The target is a toxin from Bacteroidota.

Target sequence: MPKYDFLISIKAKEDLQRIWEYTFENWSENQADDYYLSIVNKIEQICDHPFSGIDCDFIRAGYRKAWIKSHVIFYRLASNHTIEIIRILHQKQDVNPDLFL

Starting nanobody, numbered sequentially: QVQLQESGGGSVQAGGSLRLSCVASGSVSSIFIRDWYRQAPGKQRELVAGINRSGYARYGDFVKGRFTISRDNAKNTVYLQMDSLKPEDTAVYYCAAFDLRRGGPPSEYWGHGTQVTVSS

Computed backbone of the complex, before any changes:
Amino acid sequence: MPKYDFLISIKAKEDLQRIWEYTFENWSENQADDYYLSIVNKIEQICDHPFSGIDCDFIRAGYRKAWIKSHVIFYRLASNHTIEIIRILHQKQDVNPDLFL
Amino acid sequence: QVQLQESGGGSVQAGGSLRLSCVASGSVSSIFIRDWYRQAPGKQRELVAGINRSGYARYGDFVKGRFTISRDNAKNTVYLQMDSLKPEDTAVYYCAAFDLRRGGPPSEYWGHGTQVTVSS
């Protein structure tokens, strides 16, 4: 399989920062670090298996999603060698197309 | 710690070209994404271009093929070649580096910016 790397959207950068901050405020620094690391590891897993995510064409054509703990990583294949991380949203969050603008 | 320094800004007439540089120093091995942003007075900062470790580039919609981002890993430097410049491109241009850290919160580092002025 081709080797993939990634890009991350501005909104997904904000999502990551917010997830770390929320976990830190509600649990602990160690739990925030561990939870954040699990998301980073999941991004690496997606890069290893870019087609493993589930199609979510109902949001946008070409988008895929993958779960990690309580969050969903939305991404697309930007090229034959790159994915783009679009958003990282809580699994219970209502999802609508405006979240992906 | 990562430090970023932009250079190459200046004044140019519309239709002209400039090449911006951003050199990174410090703990650069964990930097995965390098971006250029711009901000004009009274406007929000907006993405101009970004490049990942593999050299895949993305651009803001307004670029329309006029700008090209590239990188030189040996020099820890990214470049922004700006062609067909318009007065609307007048802004402070910032480079940024996104550190997707494994041992803490994600961090984004910013340069001090370089002024680009395009006169009609």

Every structure and binding outcome here comes from computation, with nothing measured in the lab.

Trial 1. Do you think the nanobody mutations Phe32→Arg and Arg58→Glu push affinity up or down?

Result: Down, by prediction, so the starting nanobody remains the working design. In CDR1, Arg32 keeps touching target Phe6 and adds salt bridges to target Asp5 and Glu44. In CDR2, Glu58 loses a hydrogen bond to the target's Ile8 backbone and puts a negative charge beside target Glu84, formerly a salt-bridge partner. That may outweigh the gains, though neither mutation is tested alone.

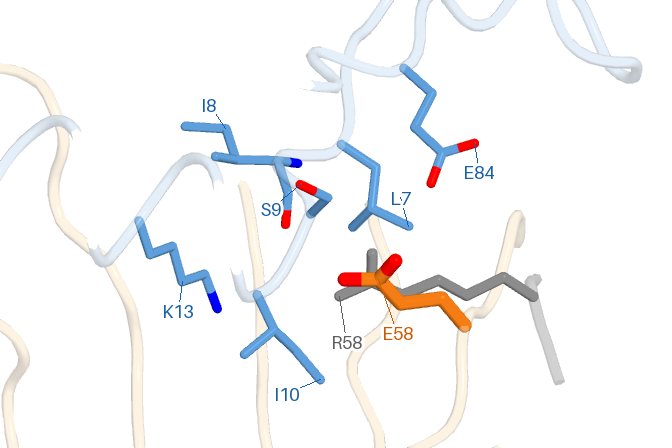
Arg58→Glu near target Leu7, Ile8, Lys13 and Glu84, with the old side chain gray, the new one orange and target residues blue. These views use one predicted model apiece and draw its polar contacts as dashes; the text follows the consensus of the predictions, so the two can differ.

Trial 2. Is Phe98→Leu something I'd regret ordering?

Result: No, predicted binding improves, and Leu98 joins the working design. This smaller CDR3 residue gives up target Ile8 but still rests against target Lys13. It may let its neighbours settle: binder Ile33 now reaches target Phe6 and Ile8, and framework Tyr37 hydrogen-bonds to target Lys13.

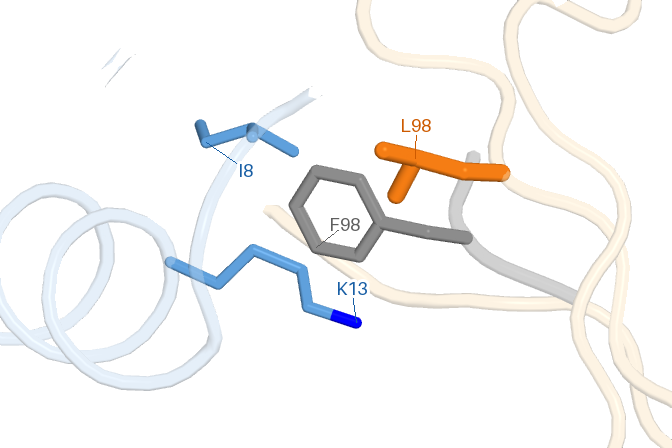
Phe98→Leu beside target Ile8 and Lys13.

Trial 3. Should I prioritize Ile33→Phe with Arg101→Met?

Result: No, predicted binding falls sharply. Binder Ile33 had nestled against target Phe6, Leu7 and Ile8, while binder Arg101 hydrogen-bonded to target Asn41 and paired with target Glu44. A ring may crowd the first site, and methionine cannot form a salt bridge, but the variant cannot be placed reliably enough to check.

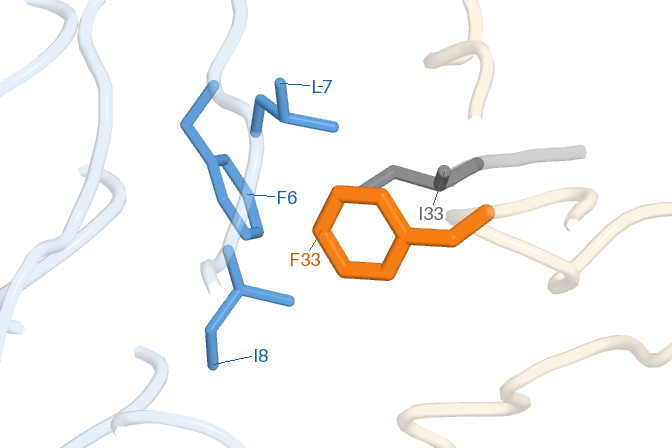
Ile33→Phe with target Phe6, Leu7 and Ile8.

Trial 4. Is the Tyr56→Ser variant a worse binder than the working design?

Result: Yes, it is predicted to be far worse. In CDR2, Tyr56 had covered target Leu7, Ala78, Ser79, Asn80 and Thr82. Losing that broad surface plausibly hurts in this particular design, although no dependable binding arrangement emerges to show what serine does.

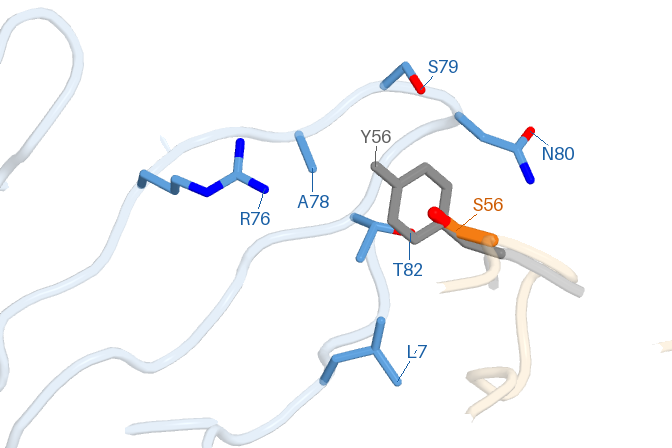
Tyr56→Ser overlaid on the earlier pose, near target Leu7, Ala78 and Thr82.

Trial 5. Does Pro106→Lys with Glu108→Leu reduce affinity?

Result: Yes, computed affinity decreases, and the binder shifts. In CDR3, Pro106 had fitted against target Leu16, Gln17, Trp20 and Tyr36, whereas lysine finds no lasting partner. Leu108 touches target Lys13 but cannot keep glutamate's salt bridge to it. Either loss could be responsible.

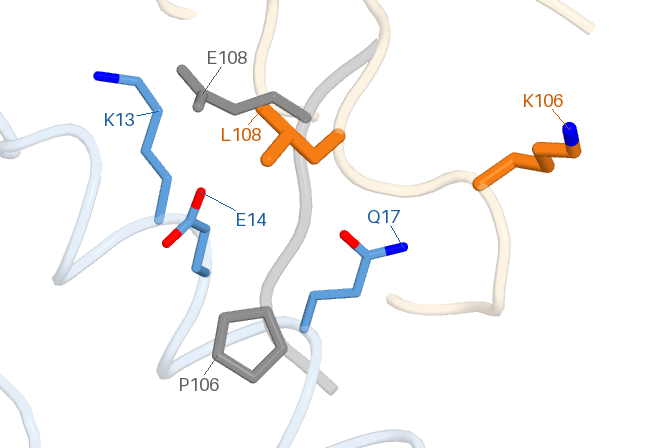
Pro106→Lys and Glu108→Leu near target Lys13, Glu14 and Gln17, with the old binder overlaid on the new pose.

Trial 6. Which way would you expect Tyr56→Trp to move affinity?

Result: Far down, in the prediction. Tryptophan is still aromatic, but its larger ring may not fit where tyrosine lay across target Leu7 and Ala78. With no trustworthy model of this complex, that remains a guess.

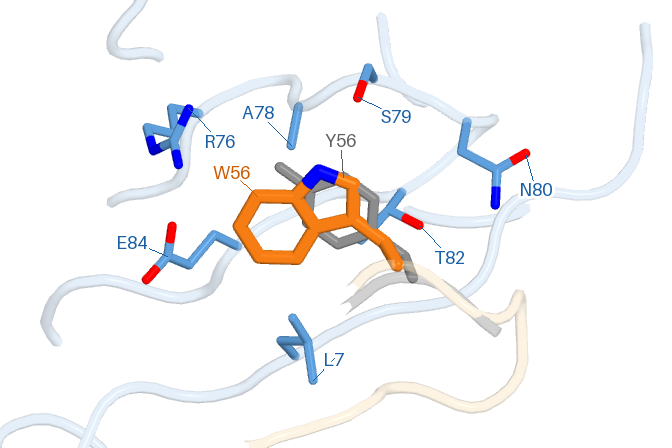
Tyr56→Trp overlaid on the earlier pose, near target Leu7, Arg76 and Thr82.

Trial 7. Would I regret ordering Ile33→Thr with Pro105→Val?

Result: Probably; modelled binding gets much worse. The smaller, more polar Thr33 keeps target Leu7 but loses Phe6 and Ile8 on the same strand. Val105 still meets target Trp20, yet binder Pro106 loses target Gln17 and Trp20. Reduced hydrophobic cover and a looser CDR3 could both contribute.

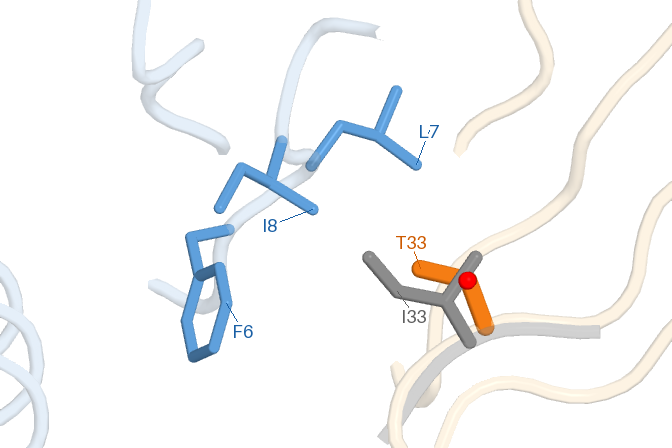
Ile33→Thr beside target Phe6, Leu7 and Ile8.

Trial 8. Does Pro106→Leu deserve priority?

Result: No, predicted binding drops steeply. Leucine holds none of proline's contacts with target Leu16, Gln17, Trp20 and Tyr36, and binder Arg101 lets go of target Val40 and Asn41. Hydrophobicity alone seems insufficient here; shape probably matters too.

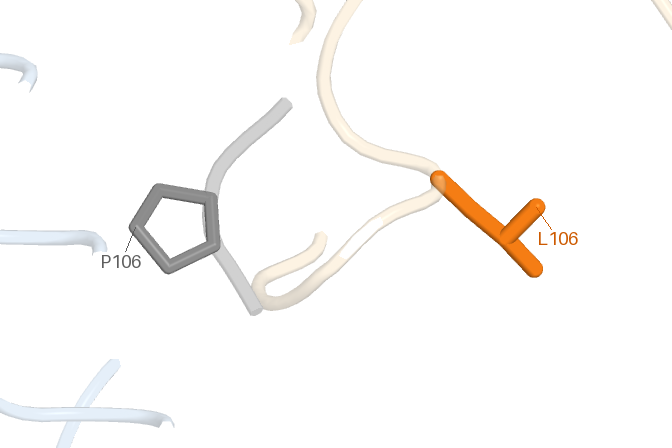
Pro106→Leu, with the old binder overlaid on the new pose.

Trial 9. Does the Phe32→Asn variant bind less well than the working design?

Result: No, it is predicted to bind better, and Asn32 is carried forward. Where the ring leaned on target Phe6, the amide hydrogen-bonds to that residue's backbone. A strand's exposed backbone can suit a short polar side chain. Binder Ser54 also gains hydrogen bonds to target Asp5 and Asn80, which may help.

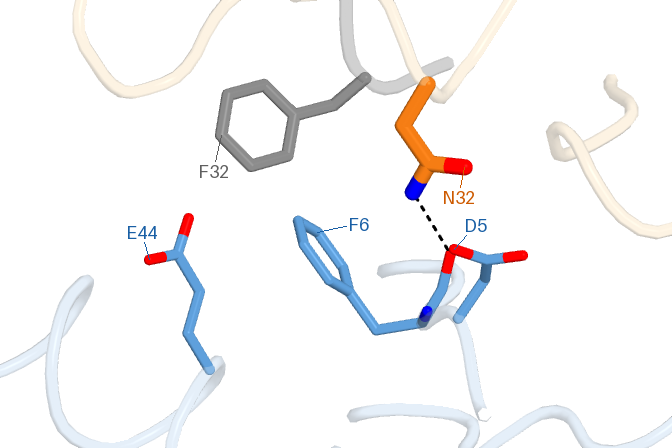
Phe32→Asn with target Asp5, Phe6 and Glu44.

Trial 10. Does Leu100→Phe lower affinity?

Result: Yes, predicted affinity declines. Both CDR3 side chains touch target Phe6 and Val40, but Phe100 replaces a backbone hydrogen bond to target Tyr36 with simple packing. Binder Asn52 also loses its hydrogen bond to the target's Phe6 backbone. Despite new contacts from binder Arg101 and Arg102, the extra bulk may disturb the fit.

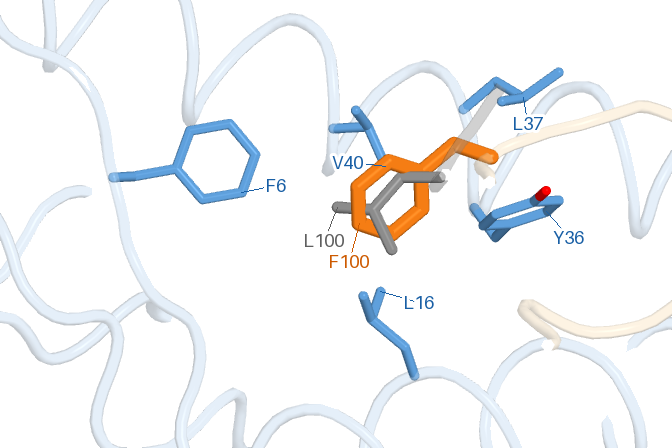
Leu100→Phe among target Phe6, Tyr36 and Val40.

Trial 11. What's your guess for Arg53→Gly: affinity up or down?

Result: Neither, the prediction suggests, so Arg53 stays. Removing this CDR2 side chain sacrifices a salt bridge to target Asp5 but also removes a positive charge near target Lys3. Glycine hydrogen-bonds to the same aspartate through its backbone, so the effects may cancel.

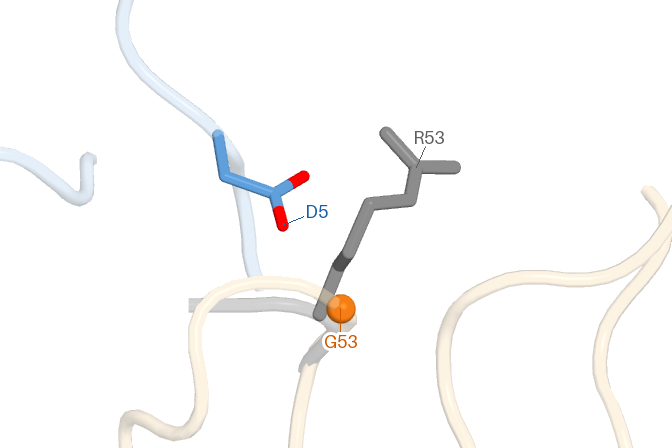
Arg53→Gly beside target Asp5.

Trial 12. Is Tyr56→Leu with Leu100→Phe an order I'd regret?

Result: Probably; computed binding is much weaker. Leu56 gives up target Leu7, Ala78 and a hydrogen bond to target Arg76, lying against target Asn80, His81 and Thr82 instead. Phe100 again loses the backbone hydrogen bond to target Tyr36. Since Phe100 alone costs less, Leu56 likely adds to the damage.

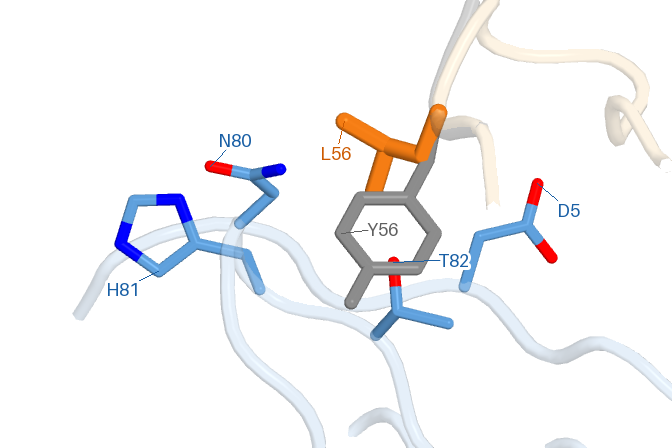
Tyr56→Leu near target Asn80, His81 and Thr82, with the old binder overlaid on the new pose.

Trial 13. Should I prioritize Tyr56→Ser with Pro106→Phe?

Result: Yes, predicted binding rises, and both enter the working design. Ser56 trades tyrosine's broad packing for hydrogen bonds to target Thr82 and the target's Asn80 backbone. Phe106 keeps target Lys13 and Tyr36, both plausible partners for a flat ring, while releasing target Leu16 and Gln17.

The same serine fared badly in trial 4, without Asn32 or Phe106, so its effect seems to depend on context. The contacts don't fully explain the reversal, and neither mutation can take sole credit.

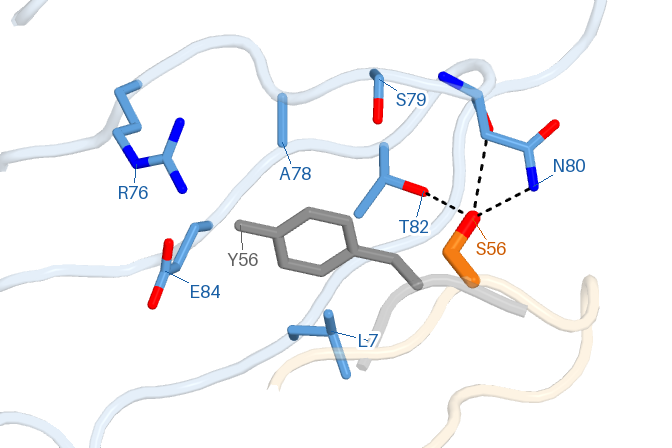
Tyr56→Ser with target Leu7, Arg76, Asn80 and Thr82.

Trial 14. Is the Gly104→Phe variant worse at binding than the working design?

Result: No, it is predicted to be about equivalent, and Gly104 stays. Glycine only grazes target Trp20 and Asp33, while the new CDR3 ring lies against target Gln17, Trp20 and Tyr36. Binder Pro105 loses that tryptophan, however, so the ring may just be taking over its neighbour's job.

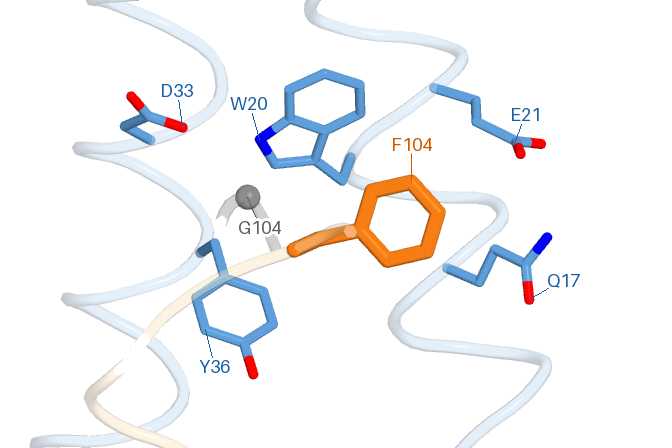
Gly104→Phe near target Gln17, Trp20 and Tyr36.

Trial 15. Does Ser56→Asn reduce affinity?

Result: No, modelled affinity seems steady, and Ser56 is retained. Asparagine makes the same hydrogen bonds to target Thr82 and the target's Asn80 backbone, suggesting that either small polar residue can serve in this design.

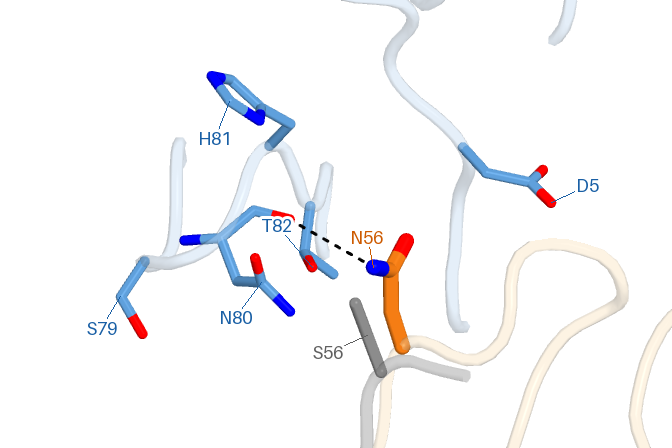
Ser56→Asn beside target Asn80, His81 and Thr82.

Trial 16. Would you say Asn52→Phe with Phe106→Leu sends affinity up or down?

Result: Far down, by prediction, and the binder sits differently. In CDR2, Asn52 had touched target Asp5 and Leu7 and hydrogen-bonded to the target's Phe6 backbone. Phenylalanine's side chain cannot make that bond and instead meets target Phe6, Glu44 and Cys47. Leu106 again finds no stable contact, so both mutations are suspects.

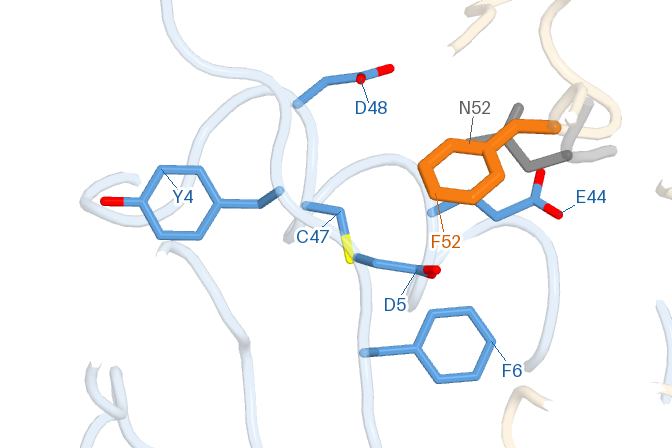
Asn52→Phe near target Phe6, Glu44 and Cys47, with the old binder overlaid on the new pose.

The best design overall carries Phe32→Asn, Tyr56→Ser, Phe98→Leu and Pro106→Phe. It is predicted to bind far better than the starting nanobody, with a confidently modelled interface.

Final sequence: QVQLQESGGGSVQAGGSLRLSCVASGSVSSINIRDWYRQAPGKQRELVAGINRSGSARYGDFVKGRFTISRDNAKNTVYLQMDSLKPEDTAVYYCAALDLRRGGPFSEYWGHGTQVTVSS

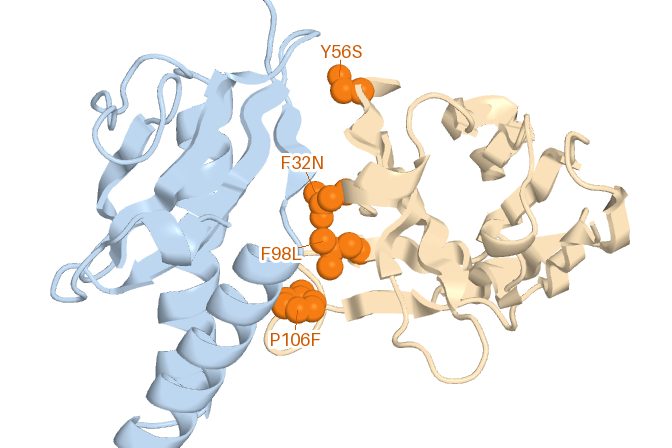
The final complex, with the target pale blue, the binder pale orange and side chains that differ from the start as orange spheres.

So what does this target want? Along its strand from Asp5 to Ile8, the predictions favor hydrophobic cover combined with backbone hydrogen bonds. Binder Ile33 supplies the cover, while binder Asn52 and Arg58 supply the bonds, although these were only changed in pairs. At binder position 32, asparagine is preferred to phenylalanine, even though its hydrogen bond gives way to packing in the final design.

Against the target's helices, the predictions favor leucine over phenylalanine at binder positions 98 and 100, with binder Pro105 and Phe106 around target Tyr36. Binder Arg101 and Glu108 provide opposite charges for target Glu44 and Lys13, respectively. Binder position 56 accepts serine or asparagine when Asn32 and Phe106 are present.

The predictions argue against leucine at binder position 106 and tryptophan at 56. Less directly, paired mutations warn against aromatic rings at 33 or 52, threonine at 33, leucine at 56, a negative charge at 58, lysine at 106, and removing the charges at 101 or 108.